Student: Which surface of the target, the YjbR protein from Actinomycetes, does this minibinder cover?

Target: MPSFADVAALALELPGTEEGVRYGHRTWQVGGKVYAWERPFSKADIKRFGSTAPPSGPVLAVSVADLGEKEAVLAAGDDAFFTIPHFDGYAAVLVELDRVGTDALREALEEAWACVAPAEAVAAHLRTHRASGGGGASA

Starting binder: GRPSFRERMIAKARRAAEDVRLGRLRPPPPRPLDPWEAPNGTGNPERAYYERQRNAARVYELLLQ

Folding the sequences together gives this model.
């Protein structure tokens, strides 16, 4: 099961990532833009669960590109990924670290980083994974 | 097989570039940011979507160079 130390290690592998702190919670950012952060539940969040028990373990928030991708992540069948009413309409999802696999966590962090990283950094990152590409022009 | 991270990001970038080219991407009106929100626009999802699609379209153009 990943810990926030594992989150930090994975995030710091991504180009230009720096760790910070906001309101007493760890953040991971690139170019001054946060893409992942510790997100414990507030009292208001807990009330909004009503009769449903909230997740009790450590929770990470990650950015997603848009609300359509948020819905795709939530529909993909990995129960580690969820949302709360406070996040309704927000381009982010929550991750239960006690349930997420390391590969899924790494992917979520890479995708979140790519949402906010400068375009030049993203393009460079994608180029370092060898392109198989044919001739440049598409038919 | 599920597409790799690289394949998914290139597909997203290509789609974003097409939407920009076709005039489908429009800036939303400004809104105040959520006070807890980091400066990435998570508390303003329409602005976040716009900014991220513009960025993705630029990624695609850079990859074509």
């Amino acid at each position: 099961m990943p810990s926030f130390a594992d989150v930090a290690a994975l995030a710091l592998e991504l180009p230009g990532t720096e760790e910070g702190v906001r309101y007493g919670h760890r953040t991971w950012q690139v170019g001054g833009k946060v893409y992942a952060w510790e997100r414990p539940f507030s009292k208001a969040d807990i009330k909004r669960f009503g009769s449903t028990a909230p997740p009790s373990g450590p929770v990470l928030a990650v950015s997603v590109a848009d609300l359509g991708e948020k819905e795709a992540v939530l529909a993909a069948g990995d129960d580690a990924f969820f949302t709360i009413p406070h996040f309704d309409g927000y381009a982010a999802v929550l991750v239960e670290l006690d349930r997420v696999g390391t590969d899924a966590l790494r992917e979520a962090l890479e995708e979140a980083w790519a949402c906010v990283a400068p375009a030049e950094a993203v393009a460079a990152h994608l180029r370092t994974h060898r392109a198989s590409g044919g001739g440049g022009a598409s038919a | 097989g599920r597409p790799s991270f690289r394949e998914r990001m290139i597909a997203k970038a290509r789609r974003a570039a097409e939407d920009v080219r076709l005039g489908r991407l429009r800036p939303p009106p400004p809104r105040p940011l959520d006070p807890w929100e980091a400066p990435n626009g998570t508390g303003n999802p329409e602005r976040a979507y716009y900014e991220r699609q513009r960025n993705a379209a630029r990624v695609y153009e850079l990859l074509l160079q």

Tutor: Mostly a helical face. Binder helix 1 lies across the target's acidic E107, E110 and E111 and nonpolar L126. Helix 3 follows an alanine-rich stretch around target A119 and A123, and helix 2 reaches Y23 and W37. All structures and binding effects here come from prediction, not laboratory testing.

Student: Do the binder substitutions F5Y and A48I do anything to binding?

Tutor: Yes, they are predicted to weaken it. F5 rests against target E110, E111 and L126, while A48 in helix 3 grazes A65 and A91. The variant cannot be placed reliably, so its contacts offer no explanation. The starting design remains the template, our best so far.

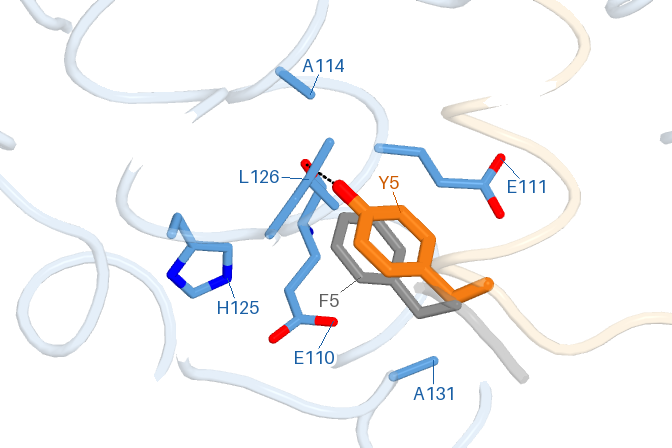
F5Y near target E110, E111 and L126, with the old side chain gray, the new one orange and target residues blue. Here and below, any dashes link polar atoms that lie close in one sampled model; a bond that most other predictions lack is treated as absent in the text.

Student: Could F5Y with R52H give a tighter hold?

Tutor: No, the modelled hold is looser. Y5 hydrogen-bonds to the backbone of target E110 but leaves L126. In helix 3, the shorter H52 still touches target A65 and C115 but lacks arginine's hydrogen bonds to the V64 and A91 backbone. Either loss could matter.

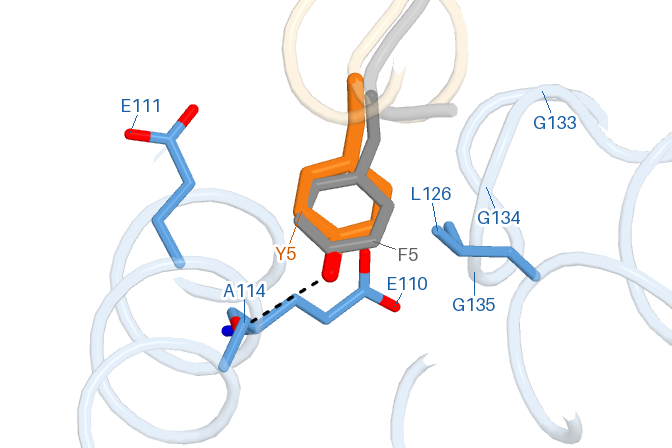
F5Y beside target E110, E111, A114 and L126.

Student: True or false: F5Y alone strengthens binding.

Tutor: False; predicted binding gets weaker, again with no reliable placement. Tyrosine adds only a hydroxyl, so I infer that the site between the target's glutamates and L126 accommodates that polar tip poorly. F5 stays.

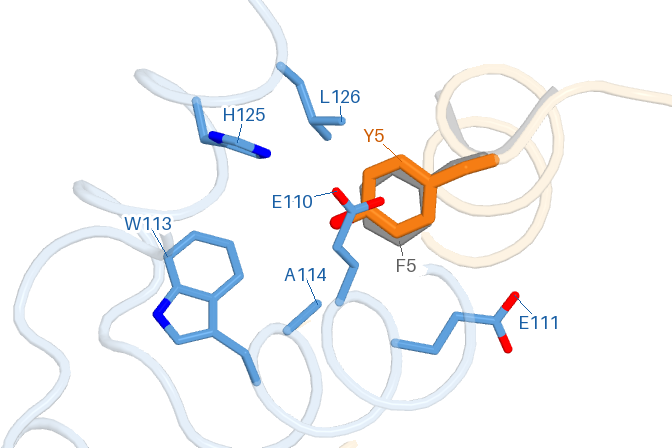
F5Y with target E110, E111, W113 and L126.

Student: Does R58N do anything?

Tutor: Not really, it is predicted to be neutral. R58 in helix 3 leans on target A119, which asparagine only brushes. That contact seems to contribute little, and the template is unchanged.

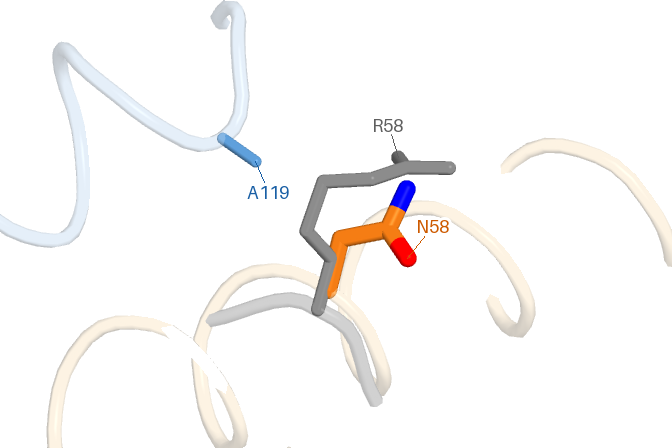
R58N next to target A119.

Student: Could N55R tighten the hold?

Tutor: No, the computed hold stays similar. N55 in helix 3 hydrogen-bonds to the target backbone at A117 and A119. Arginine bonds to V116 and A117 instead, but brings its positive charge near target K33. Gains and costs may cancel, and N55 stays.

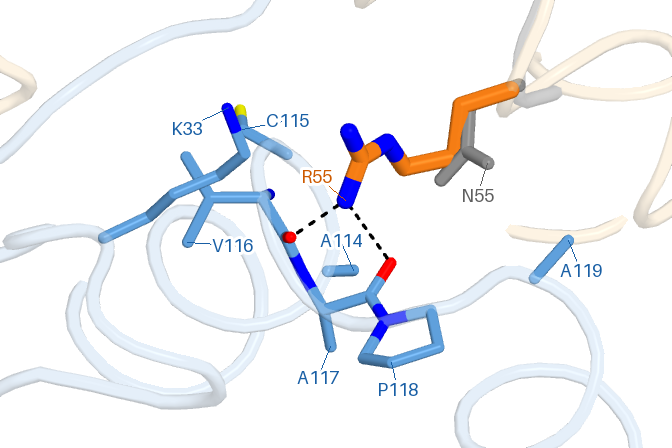
N55R among target K33, V116, A117 and A119.

Student: True or false: K12R strengthens binding.

Tutor: True, predicted binding improves, and this becomes the template. K12 in helix 1 forms salt bridges with target E69 and E111. In this model R12 lies against A65 instead, while binder E51 pairs with target K33. Arginine keeps a positive charge near the acidic patch, but these contacts don't clearly explain the gain.

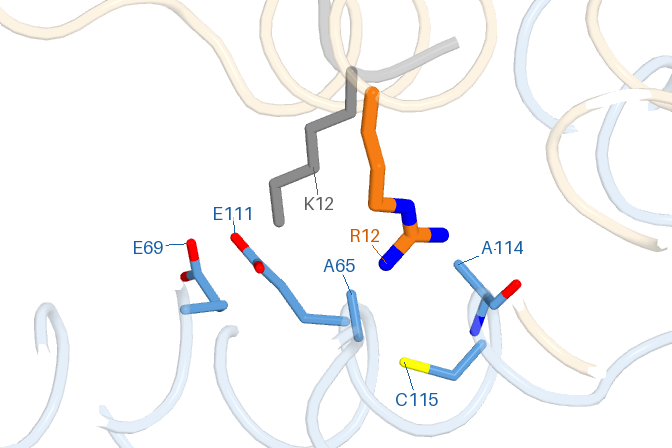
K12R near target A65, E69 and E111.

Student: Does L63W affect binding?

Tutor: Yes, it is expected to weaken it, so leucine stays. L63, near the end of helix 3, touches target A123 and R127. Tryptophan reaches L126, R127 and R130 but leaves A123. A snug fit against that small alanine may matter more than a broad ring.

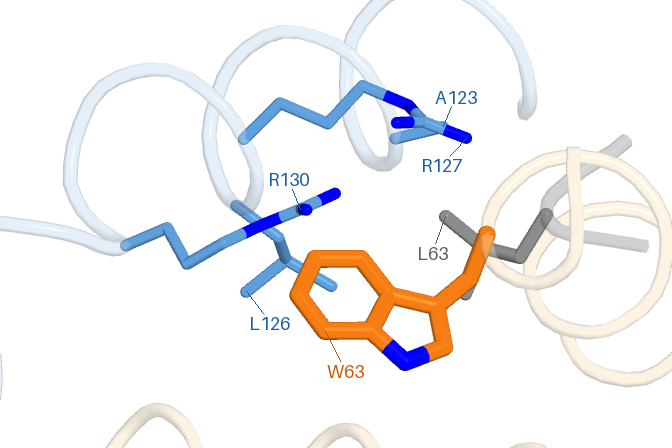
L63W with target A123, L126, R127 and R130.

Student: Could A13M with W36F give a tighter hold?

Tutor: No, the predicted hold stays similar, and neither is kept. In the template, neither position has a lasting target contact. M13 in helix 1 now reaches target L126, and F36 in helix 2 meets R22, Y23, T27 and W37. However, the binder shifts and its R8 loses salt bridges to E107 and E111, perhaps offsetting the new packing.

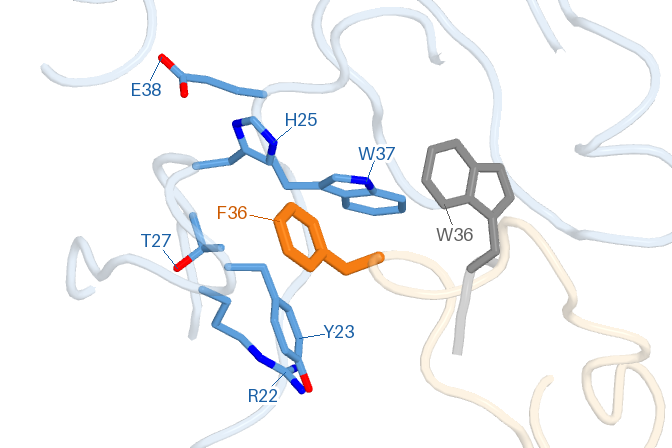
W36F near target R22, Y23, T27 and W37, with the old binder overlaid on the new pose.

Student: True or false: R8M with L62Y strengthens binding.

Tutor: False; modelled binding gets weaker. Methionine still touches target E111 but, being uncharged, cannot form R8's salt bridges. Y62 in helix 3 keeps leucine's contacts with target A119, E120 and A123. The lost charge is a plausible cause, though this pair doesn't isolate it.

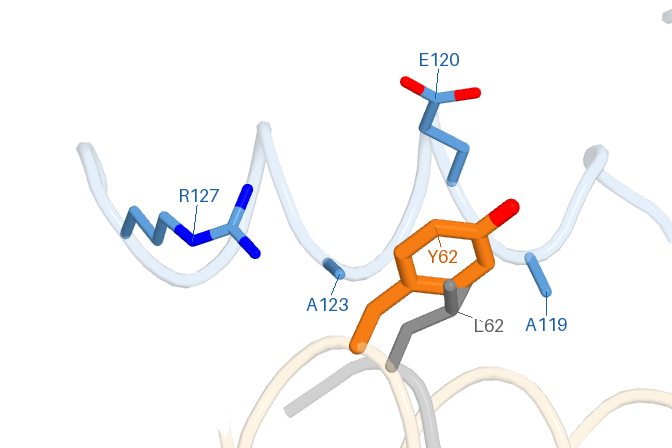
L62Y beside target A119, E120, A123 and R127.

Student: Do M9Q and W36T do anything?

Tutor: Yes, they are predicted to strengthen binding, and both enter the template. M9 in helix 1 rests against target E111 and L126. Glutamine keeps the L126 contact and hydrogen-bonds to E111, which suits a border between nonpolar and acidic surface. Position 36 has no persistent contact before or after, but the credit cannot be divided.

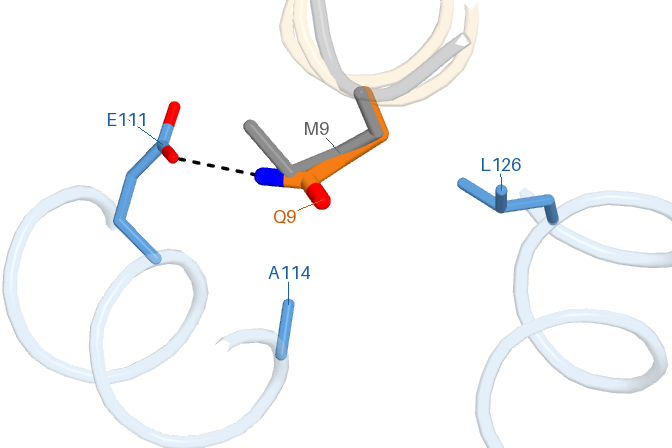
M9Q with target E111, A114 and L126.

Student: Could D34S, P39M, P45E and R52K together tighten the hold?

Tutor: Yes, the computed hold is tighter, and all are carried forward. E45 in helix 3 settles against target Y90, which proline only skims. K52 retains arginine's hydrogen bond to the V64 backbone and its C115 contact, and adds A65. M39 in helix 2 gives up proline's contact with target H86, and loop position 34 stays unengaged. Closer packing along helix 3 may help, but no substitution is isolated.

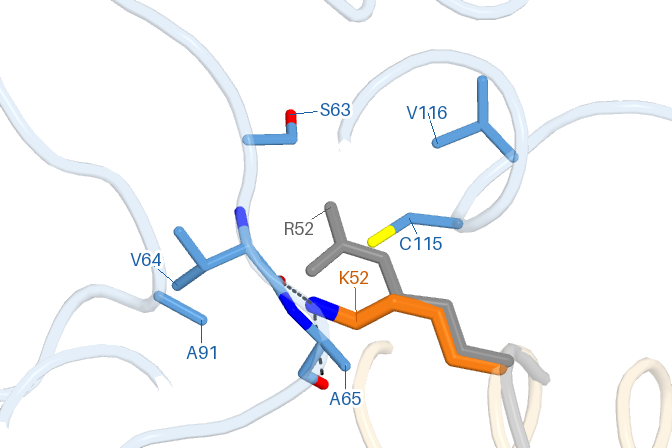
R52K among target V64, A65, A91 and C115.

Student: True or false: R8G, K52V, R58I and L62I together strengthen binding.

Tutor: False; predicted binding weakens. Glycine removes the salt bridge to target E111, and valine's side chain cannot hydrogen-bond to the V64 backbone. Both isoleucines preserve the earlier contacts around target A119. The lost polar links are the likelier causes, though glycine may also destabilize helix 1.

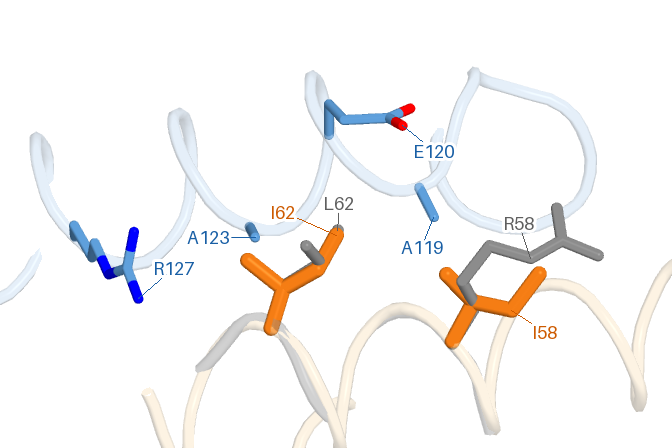
L62I and R58I beside target A119, E120, A123 and R127.

Student: Does P35E do anything?

Tutor: Not really, it is neutral in the prediction. Neither proline nor glutamate at this helix 2 position holds a contact with the target, so the template keeps proline.

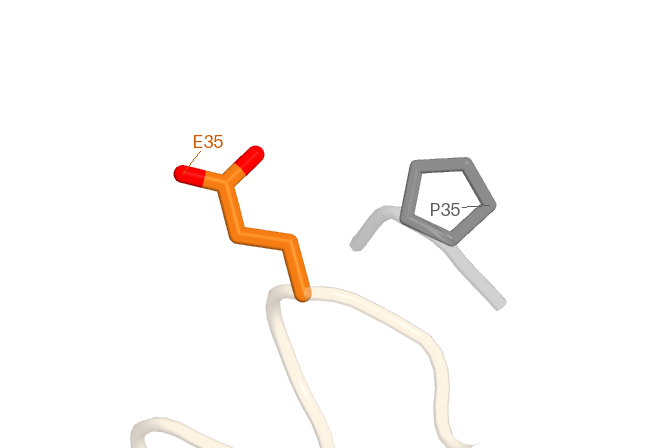
P35E with the old binder overlaid on the new pose and no target residue close enough to draw.

Student: Could F5I, R12I, T42S and L62Y give a tighter hold?

Tutor: No, the modelled hold is far looser, and the binder shifts. F5 spans target E110, E111, A114 and L126, whereas isoleucine touches only E111. I12 loses the salt bridges that R12 makes with E69 and E111 in this template. Loop residue S42 leaves target Y90, and Y62 leaves the A119 to A123 stretch. The blame may well be shared.

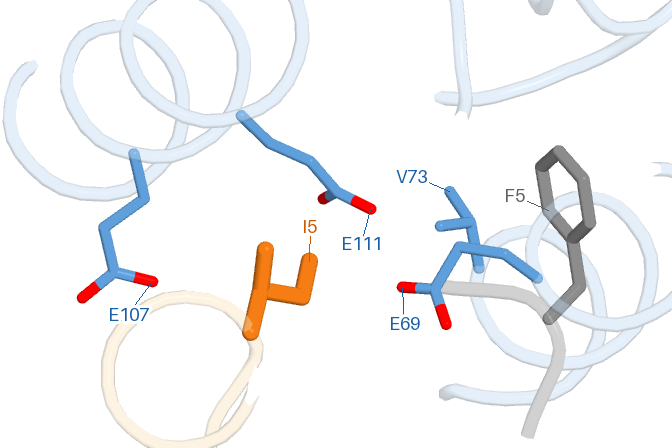
F5I near target E69, V73, E107 and E111, with the old binder overlaid on the new pose.

Student: True or false: P35E with R47E strengthens binding.

Tutor: False; predicted binding gets much weaker. The binder moves, E35 gains a salt bridge to target R39, and binder T42 loses Y90. Since P35E alone is neutral, suspicion falls on R47E or the combination. Position 47 in helix 3 has no steady target contact either way, so any effect of its charge reversal is probably indirect.

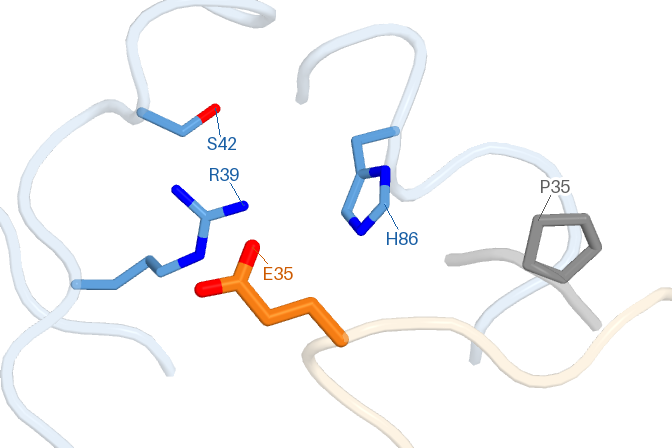
P35E near target R39, S42 and H86, with the old binder overlaid on the new pose.

Student: Does P35E with N44S change binding?

Tutor: Yes, it is predicted to strengthen it, giving a new template. The previously unengaged position 35 now hydrogen-bonds to target H86. Binder T36 bonds to the H86 backbone, and T36 and E37 both meet Y90. Loop position 44 has no lasting contact before or after. Serine may help helix 2 settle, but it never appears without E35.

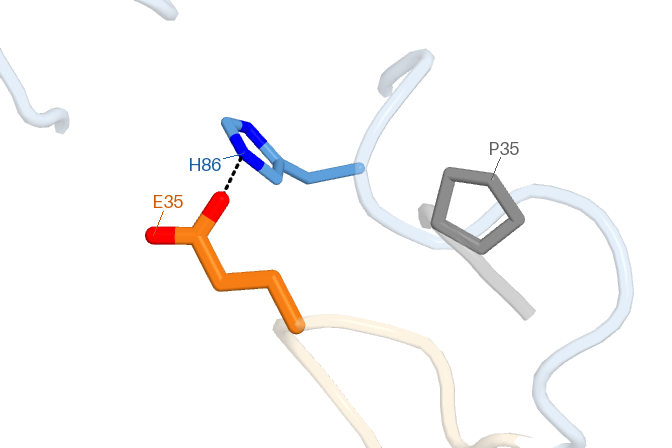
P35E beside target H86, with the old binder overlaid on the new pose.

Student: Could Q9R with V59I tighten the hold?

Tutor: No, the computed hold is much looser. R9 replaces glutamine's hydrogen bond with a salt bridge to target E111, while binder R2 loses its bridge to E107. V59 in helix 3 fits against target A119, V122 and A123, and isoleucine loses A123. Crowded arginines or extra bulk might be responsible, but the contacts hardly explain so large a drop.

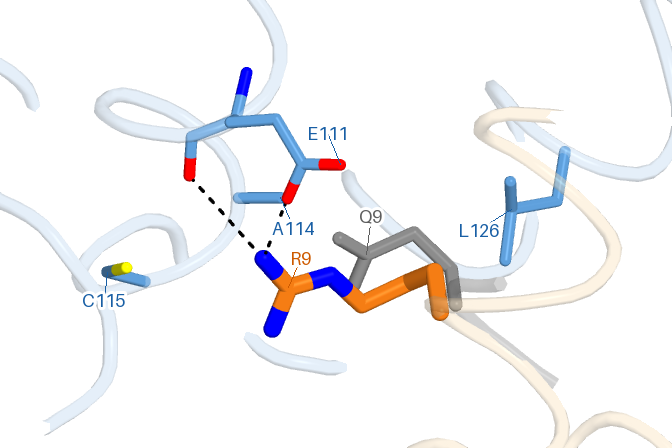
Q9R among target E111, A114, C115 and L126.

Student: True or false: L62G strengthens binding.

Tutor: False; predicted binding becomes far weaker. The backbone hydrogen bond to target R127 survives, but leucine's packing against A119, E120 and A123 vanishes, and distant helix 2 loses contacts with H86 and Y90. Leucine probably both covers this shallow surface and steadies the helix, which flexible glycine does poorly.

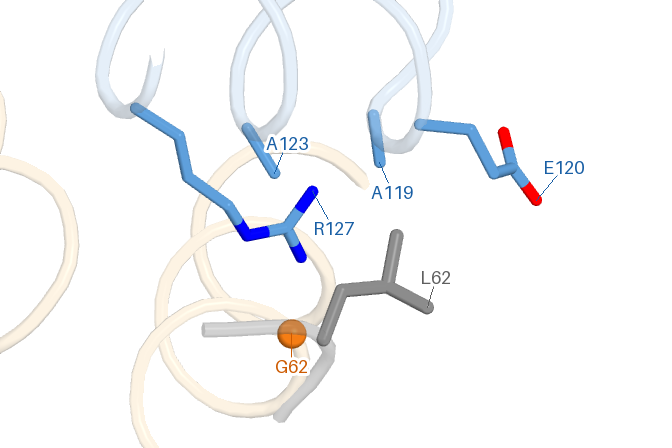
L62G beside target A119, E120, A123 and R127.

Student: Do F5N and V59L do anything?

Tutor: Yes, they are predicted to weaken binding greatly. Small, polar asparagine replaces the ring covering target A114 and L126, and leucine needs more room than valine beside V122. Both could hurt, but without a trustworthy placement the new contacts are unknown.

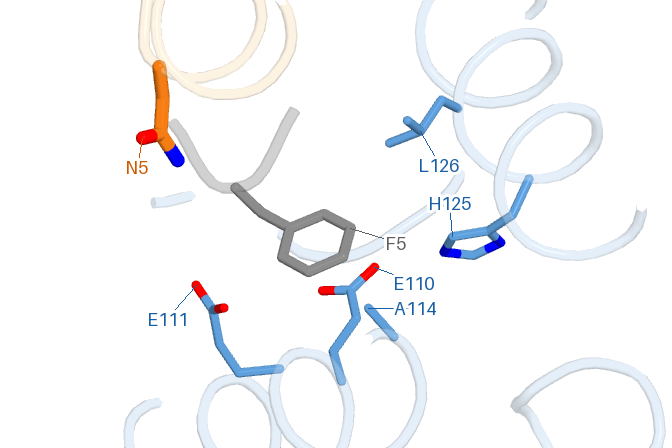
F5N near target E110, E111, A114 and L126, with the variant overlaid on the earlier design's pose.

Student: Which design comes out best, and what does this target want?

Tutor: The template carrying M9Q, K12R, D34S, P35E, W36T, P39M, N44S, P45E and R52K. It has a confidently modelled interface and is predicted to bind far better than the start.

Final binder: GRPSFRERQIARARRAAEDVRLGRLRPPPPRPLSETEAMNGTGSEERAYYEKQRNAARVYELLLQ

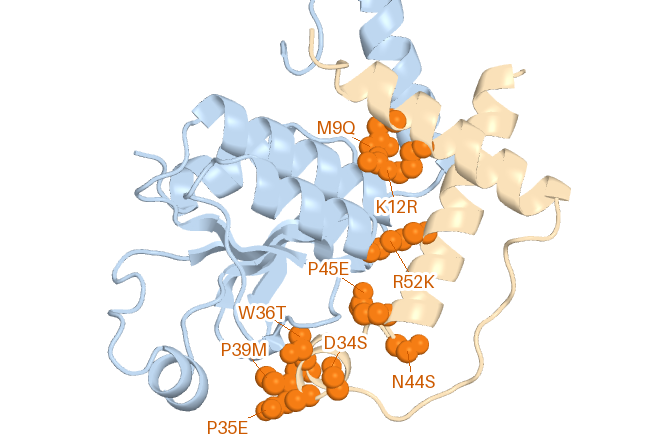
The final complex, with the target pale blue, the binder pale orange and side chains that differ from the start as orange spheres.

Tutor: The predictions favor nonpolar anchors of the right size: binder F5 over target A114 and L126, and V59, L62 and L63 along the helix from A119 to L126. They favor positive R8 and R12 facing the target's glutamates, with neutral, polar Q9 at E111. Position 52 appears to need a long hydrogen-bond donor, such as lysine, to reach the V64 backbone. Polar E35, T36 and E45 suit the H86 and Y90 region, though that evidence comes from combined substitutions. Positions 55 and 58 tolerate the alternatives tried.

The predictions argue against tyrosine at 5, tryptophan at 63 and glycine at 62. Less certainly, they also disfavor smaller residues at 5, uncharged ones at 8 or 12, arginine at 9, glutamate at 47 and extra bulk at 59.